The target is ribosomal RNA large subunit methyltransferase H from Opitutae.

Target sequence: MRVNLLVVGKLKEPSWRERAEEYAKRLRPYVTLDITELRDADATREGERILKALEKGHGQVFALAEEGKCRPSAALAQTLGELRDGGQDATFIIGGAYGLSDAVKARADALLSLSPMTFTHEMARVVLLEQIYRAFTILAGTGYHH

Starting minibinder sequence: SPHEFFVEALRRMQENAKKKNKEDAQFEFALAYLNFQDAGGKLSPSTIQKLKDTHEFLKKGNFKKAEKLLREVIKDVQ

All structures here are computed models, and every binding outcome is predicted from them rather than measured.

## Candidate 1: Y33F+D38N

Y33F+D38N has a negative predicted effect relative to the reference, the best design so far and at this point the starting sequence. Both changes lie in the binder's second helix. F33 keeps the tyrosine's contacts with target P116 and M117 but loses S115. Binder D38 hydrogen-bonds to the side chain and backbone of target S73 and touches H145, whereas N38 only rests against target P72. Either loss could matter.

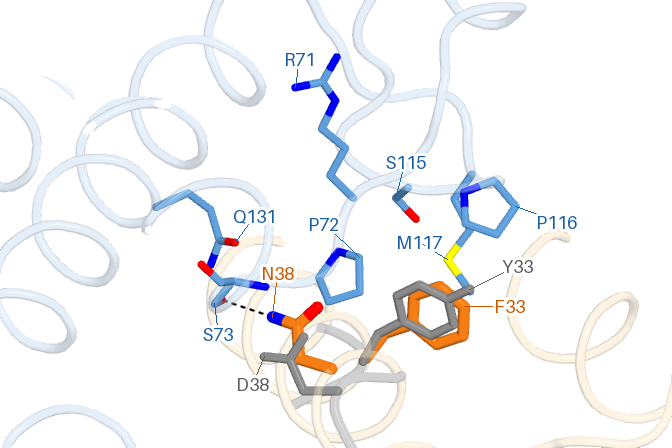
Y33F+D38N near target P72, S73 and S115 to M117, with old side chains in gray, new ones in orange and target residues in blue. Dashes in these pictures mark polar contacts in a single prediction; the description keeps to bonds found in a majority of the models.

## Candidate 2: F27I+F29Y

With F27I+F29Y, also in helix 2, the modelled interaction is about as strong as before, and the reference stays. Binder F27 lies against target W16, R19, Y23, V126, V127 and E130. The smaller isoleucine keeps W16, R19 and V126 and adds M123, while binder Y29 meets target M117 just as F29 does. New contacts from binder E23 and Q26 to target W16 may offset the losses.

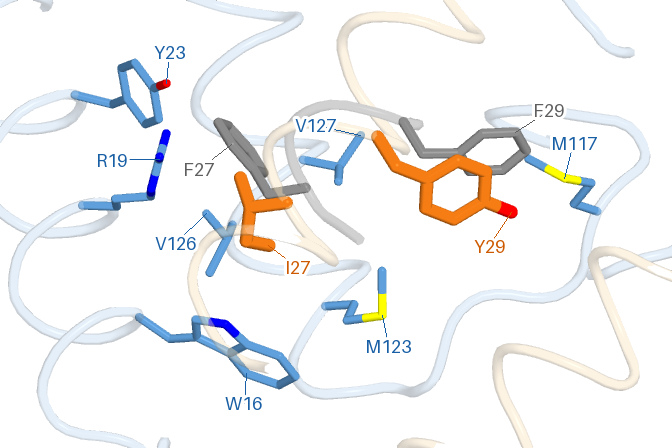
F27I+F29Y with target W16, R19, Y23, M117, M123, V126 and V127.

## Candidate 3: L31Y+Y33D

L31Y+Y33D weakens the modelled interaction. Binder Y31 retains the leucine's contact with target E130 and adds a hydrogen bond to R134. Binder D33 hydrogen-bonds to target S115 and still touches M117, but loses P116. The binder also settles differently on the target. The added hydrogen bonds may not repay the loss of the ring at 33, though the two changes cannot be separated here.

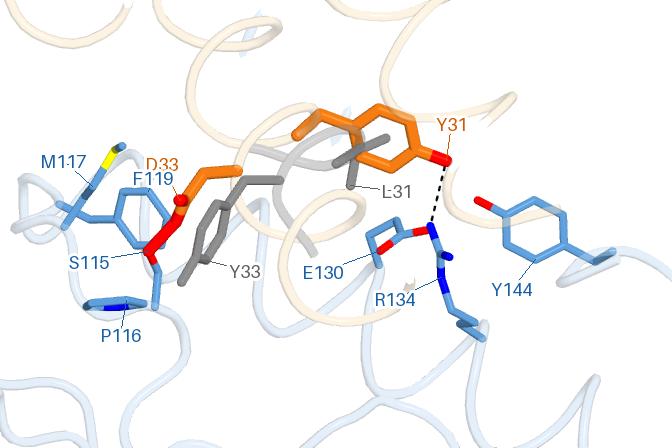
L31Y+Y33D among target S115, P116, M117, E130 and R134.

## Candidate 4: Q26M

The predicted effect of Q26M is neutral, so it is not kept. Glutamine and methionine at this helix 2 position both touch target M123, and binder E23 gains a contact with target S15. The side chains are similar in length, and making this one nonpolar appears to add little.

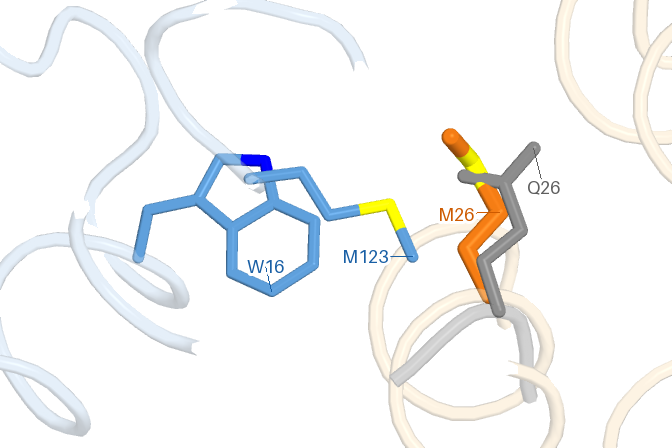
Q26M beside target W16 and M123.

## Candidate 5: E23K+H55V

Under E23K+H55V, the modelled interaction gets weaker. In the reference, binder E23 in helix 2 leans on target W16, close to the like-charged E13, and binder H55 in helix 3 touches target M117. Neither replacement holds a consistent contact with the target, so either could contribute.

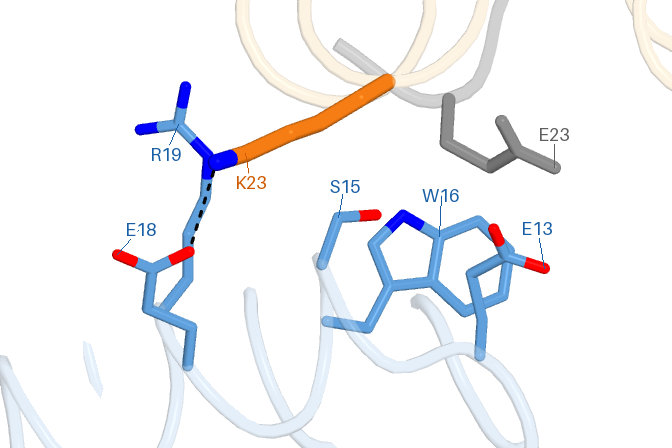
E23K with target E13, S15, W16, E18 and R19.

## Candidate 6: E23R

For E23R, the predicted effect is negative. Arginine removes the like-charge pairing with target E13, but it only grazes target W16, against which the glutamate sits. The W16 contact may be worth more than relief from repulsion.

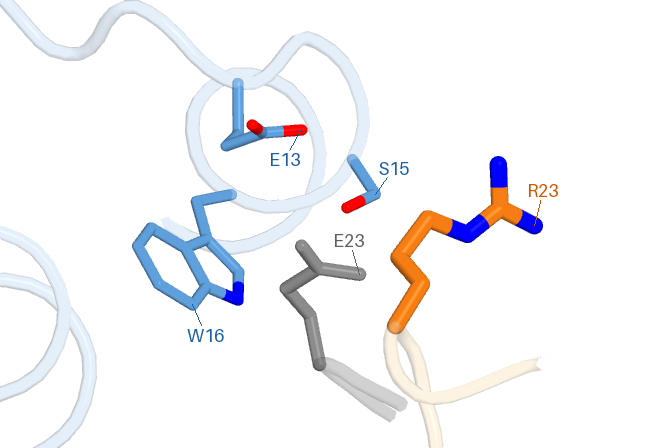
E23R near target E13, S15 and W16.

## Candidate 7: E23K

E23K alone makes the modelled interaction weaker. This time the lysine forms a salt bridge with target E13, but it lacks the glutamate's contact with target W16, and binder F27 loses W16 too. Every candidate with a positive residue at 23 has reduced contact with this tryptophan, a plausible common cause.

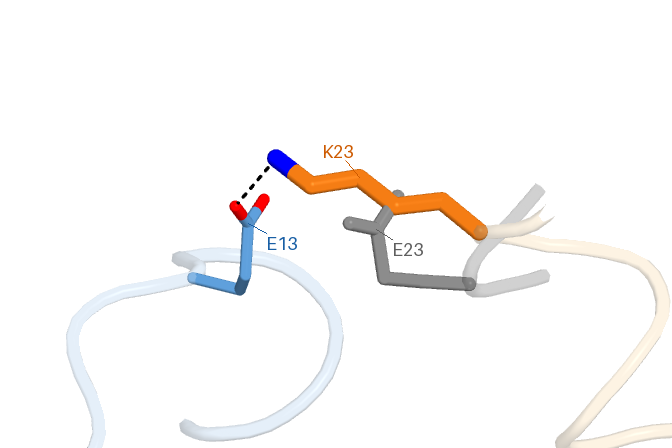
E23K and target E13, with the old binder superimposed on the new pose.

## Candidate 8: D24L

D24L has a strongly negative predicted effect. Binder D24, in helix 2, forms a salt bridge with target R19. With leucine there, the binder cannot be placed reliably, so its new contacts are unknown. Leucine cannot pair with arginine's charge, which suggests that the bridge helps anchor this end of the helix.

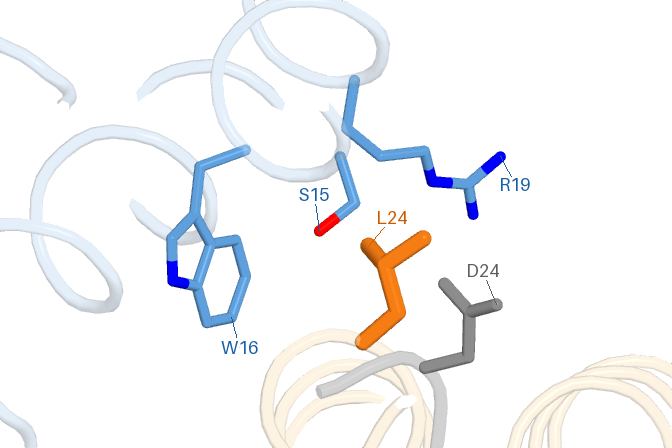
D24L with target S15, W16 and R19.

## Candidate 9: L34D+D38T

The modelled interaction gets much weaker with L34D+D38T. In the reference, binder L34 touches target Q131 and binder D38 hydrogen-bonds to target S73. The candidate has no dependable bound arrangement to compare. Burying a charge at 34 could be costly, as could losing the carboxylate at 38.

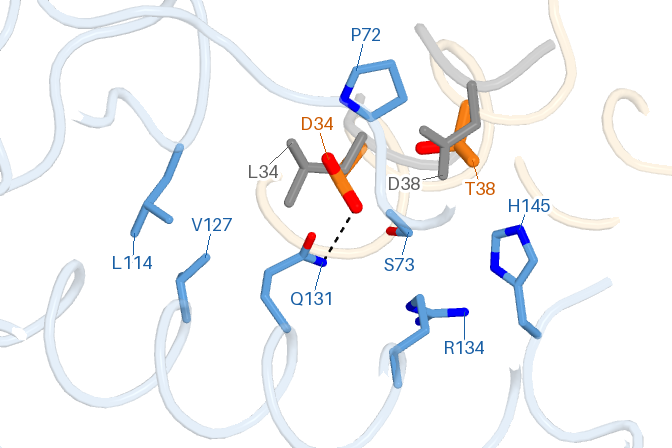
L34D+D38T among target S73, L114, V127, Q131, R134 and H145.

## Candidate 10: L34F

L34F makes the modelled interaction much stronger, and this candidate becomes the reference. Where leucine reaches only target Q131, phenylalanine extends from helix 2 to target S115 and V127 as well. The larger ring probably fills space that leucine leaves open. Nearby, binder D38 trades its hydrogen bond to the target S73 backbone for a salt bridge with R134. Binder Q26 and K52 also pick up target W16 and P116, respectively.

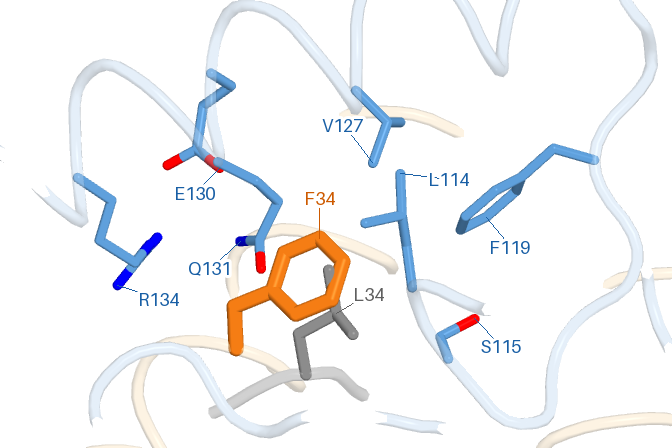
L34F with target L114, S115, F119, V127, Q131 and R134.

## Candidate 11: F27M+L51Y

Added to the reference carrying F34, F27M+L51Y has a large negative predicted effect. Binder M27 gives up target Y23, V127 and E130 while gaining M123. In helix 3, binder Y51 loses the leucine's hold on target M117 and finds no lasting substitute, and the binder moves on the target. M27 touches the same residues as I27 in the neutral candidate 2, so those contacts alone do not explain the drop. Y51 or the different background may matter.

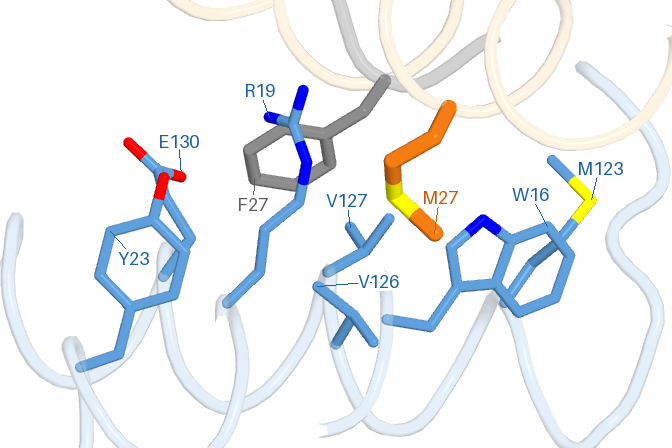
F27M among target W16, R19, Y23, M123, V126, V127 and E130.

## Candidate 12: Y33M

Y33M leaves the modelled interaction far weaker. Binder Y33 lies across the target loop at S115, P116 and M117, while the methionine version yields no trustworthy placement. A flexible chain may be a poor substitute for a flat, rigid ring against this loop.

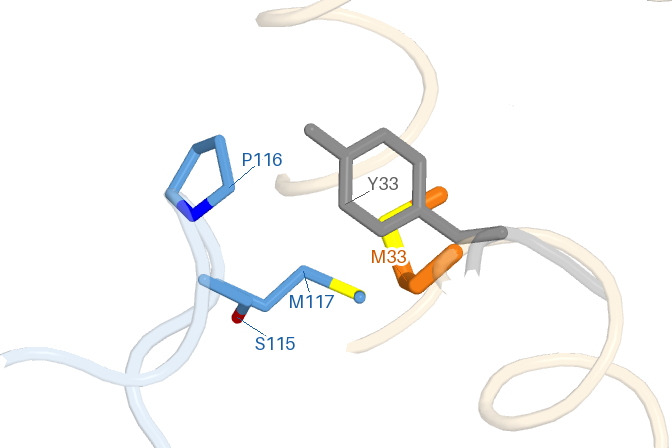
Y33M near target S115, P116 and M117, with the variant superimposed on the earlier design's pose.

## Candidate 13: L10Y+N35D

For L10Y+N35D, the predicted effect is positive, and both changes join F34 in the new reference. Binder position 10, in helix 1, has no persistent target contact with either side chain. In helix 2, the hydrogen bond from N35 to target R134 becomes a salt bridge from D35, which also hydrogen-bonds to target H146. Binder E28 gains a salt bridge with target R19 and binder L31 reaches target H146, while binder L51 leaves target M117. Charge pairing at 35 is a plausible explanation, but neither change is tested alone.

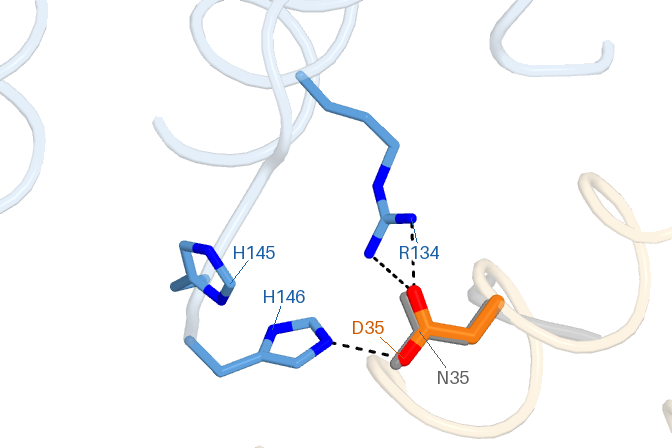
N35D beside target R134, H145 and H146.

## Candidate 14: K52R

With K52R in helix 3, the modelled interaction is essentially unchanged, and the reference keeps lysine. Arginine preserves the contact with target P116 and adds a hydrogen bond to its backbone. That bond may do little more than replace one with water.

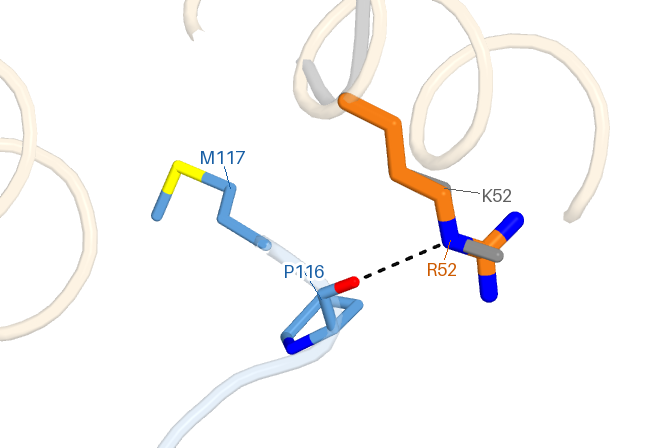
K52R next to target P116 and M117.

## Candidate 15: Y33F

Y33F on its own is neutral in predicted effect and is not adopted. Phenylalanine covers target S115, P116 and M117 as tyrosine does, so the ring seems to matter more than the hydroxyl. Target H146 loses binder L31 and D35 but gains binder F5. This result points to D38N as the likelier liability in candidate 1, although the reference has changed since then.

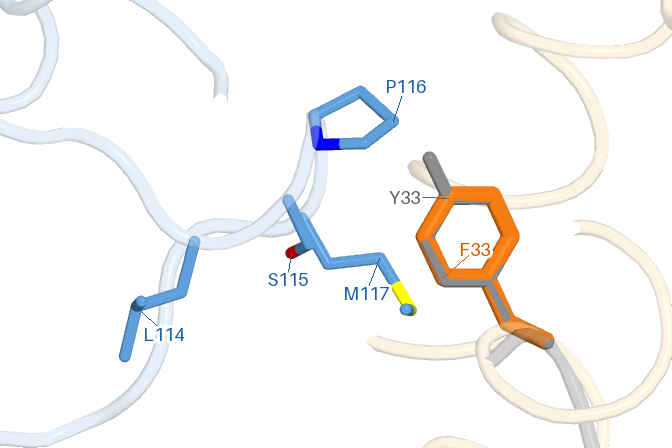
Y33F with target L114, S115, P116 and M117.

## Candidate 16: D24W+L31F

D24W+L31F weakens the modelled interaction, and the reference stands. Binder W24 lies against target R19 but cannot form the aspartate's salt bridge. Binder F31 keeps target E130 and exchanges H146 for Y23. Binder E23, Q26 and F27 also lose target S15, W16 and V127, respectively. A cost for removing the charge at 24 would agree with candidate 8, though L31F may contribute.

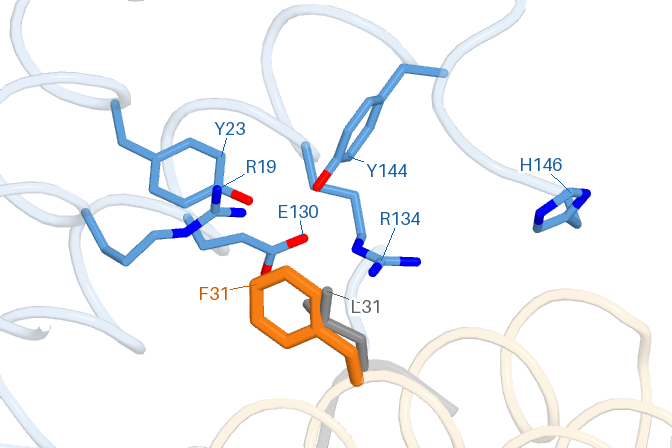
L31F among target R19, Y23, E130, R134, Y144 and H146.

## The final design

The best design is candidate 13, which carries L10Y+L34F+N35D. Its modelled interaction is much stronger than that of the starting sequence, and its interface is predicted with confidence.

Final sequence: SPHEFFVEAYRRMQENAKKKNKEDAQFEFALAYFDFQDAGGKLSPSTIQKLKDTHEFLKKGNFKKAEKLLREVIKDVQ

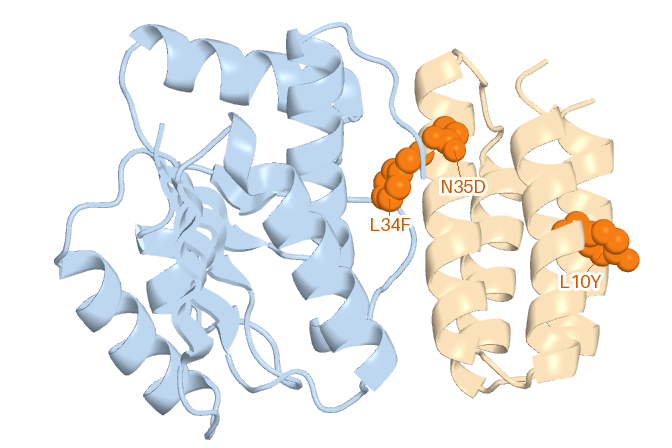
The whole final complex, with the target in pale blue, the binder in pale orange and side chains that differ from the start as orange spheres.

The predictions favor a binder whose second helix presents aromatic rings flanked by acidic side chains. The clearest gain is phenylalanine at binder 34, reaching target S115, V127 and Q131. Binder 33 suits a ring, either tyrosine or phenylalanine, against the target's S115 to M117 loop. Binder F27 spans a broad patch around target W16 and V126, although isoleucine is tolerated there alongside F29Y. Helix 3 supports this face, with binder I48 and K52 against target P116, and binder H55 and K59 hydrogen-bonded to the target T118 backbone.

Around the rings, the models favor acids facing the target's arginines: binder D24 and E28 at target R19, and binder D35 and D38 at target R134. Of these, only D24 is tested by a single change.

The predictions argue against a hydrophobic residue at binder 24, methionine at 33, and lysine or arginine at 23, even though target E13 is close by. Aspartate at binder 33 or 34 and replacements for D38, L51 or H55 also look unfavorable, on the weaker evidence of paired changes. An added hydrogen bond or salt bridge does not guarantee a predicted gain, and the favored designs keep their contacts with target W16 and the P116 loop intact.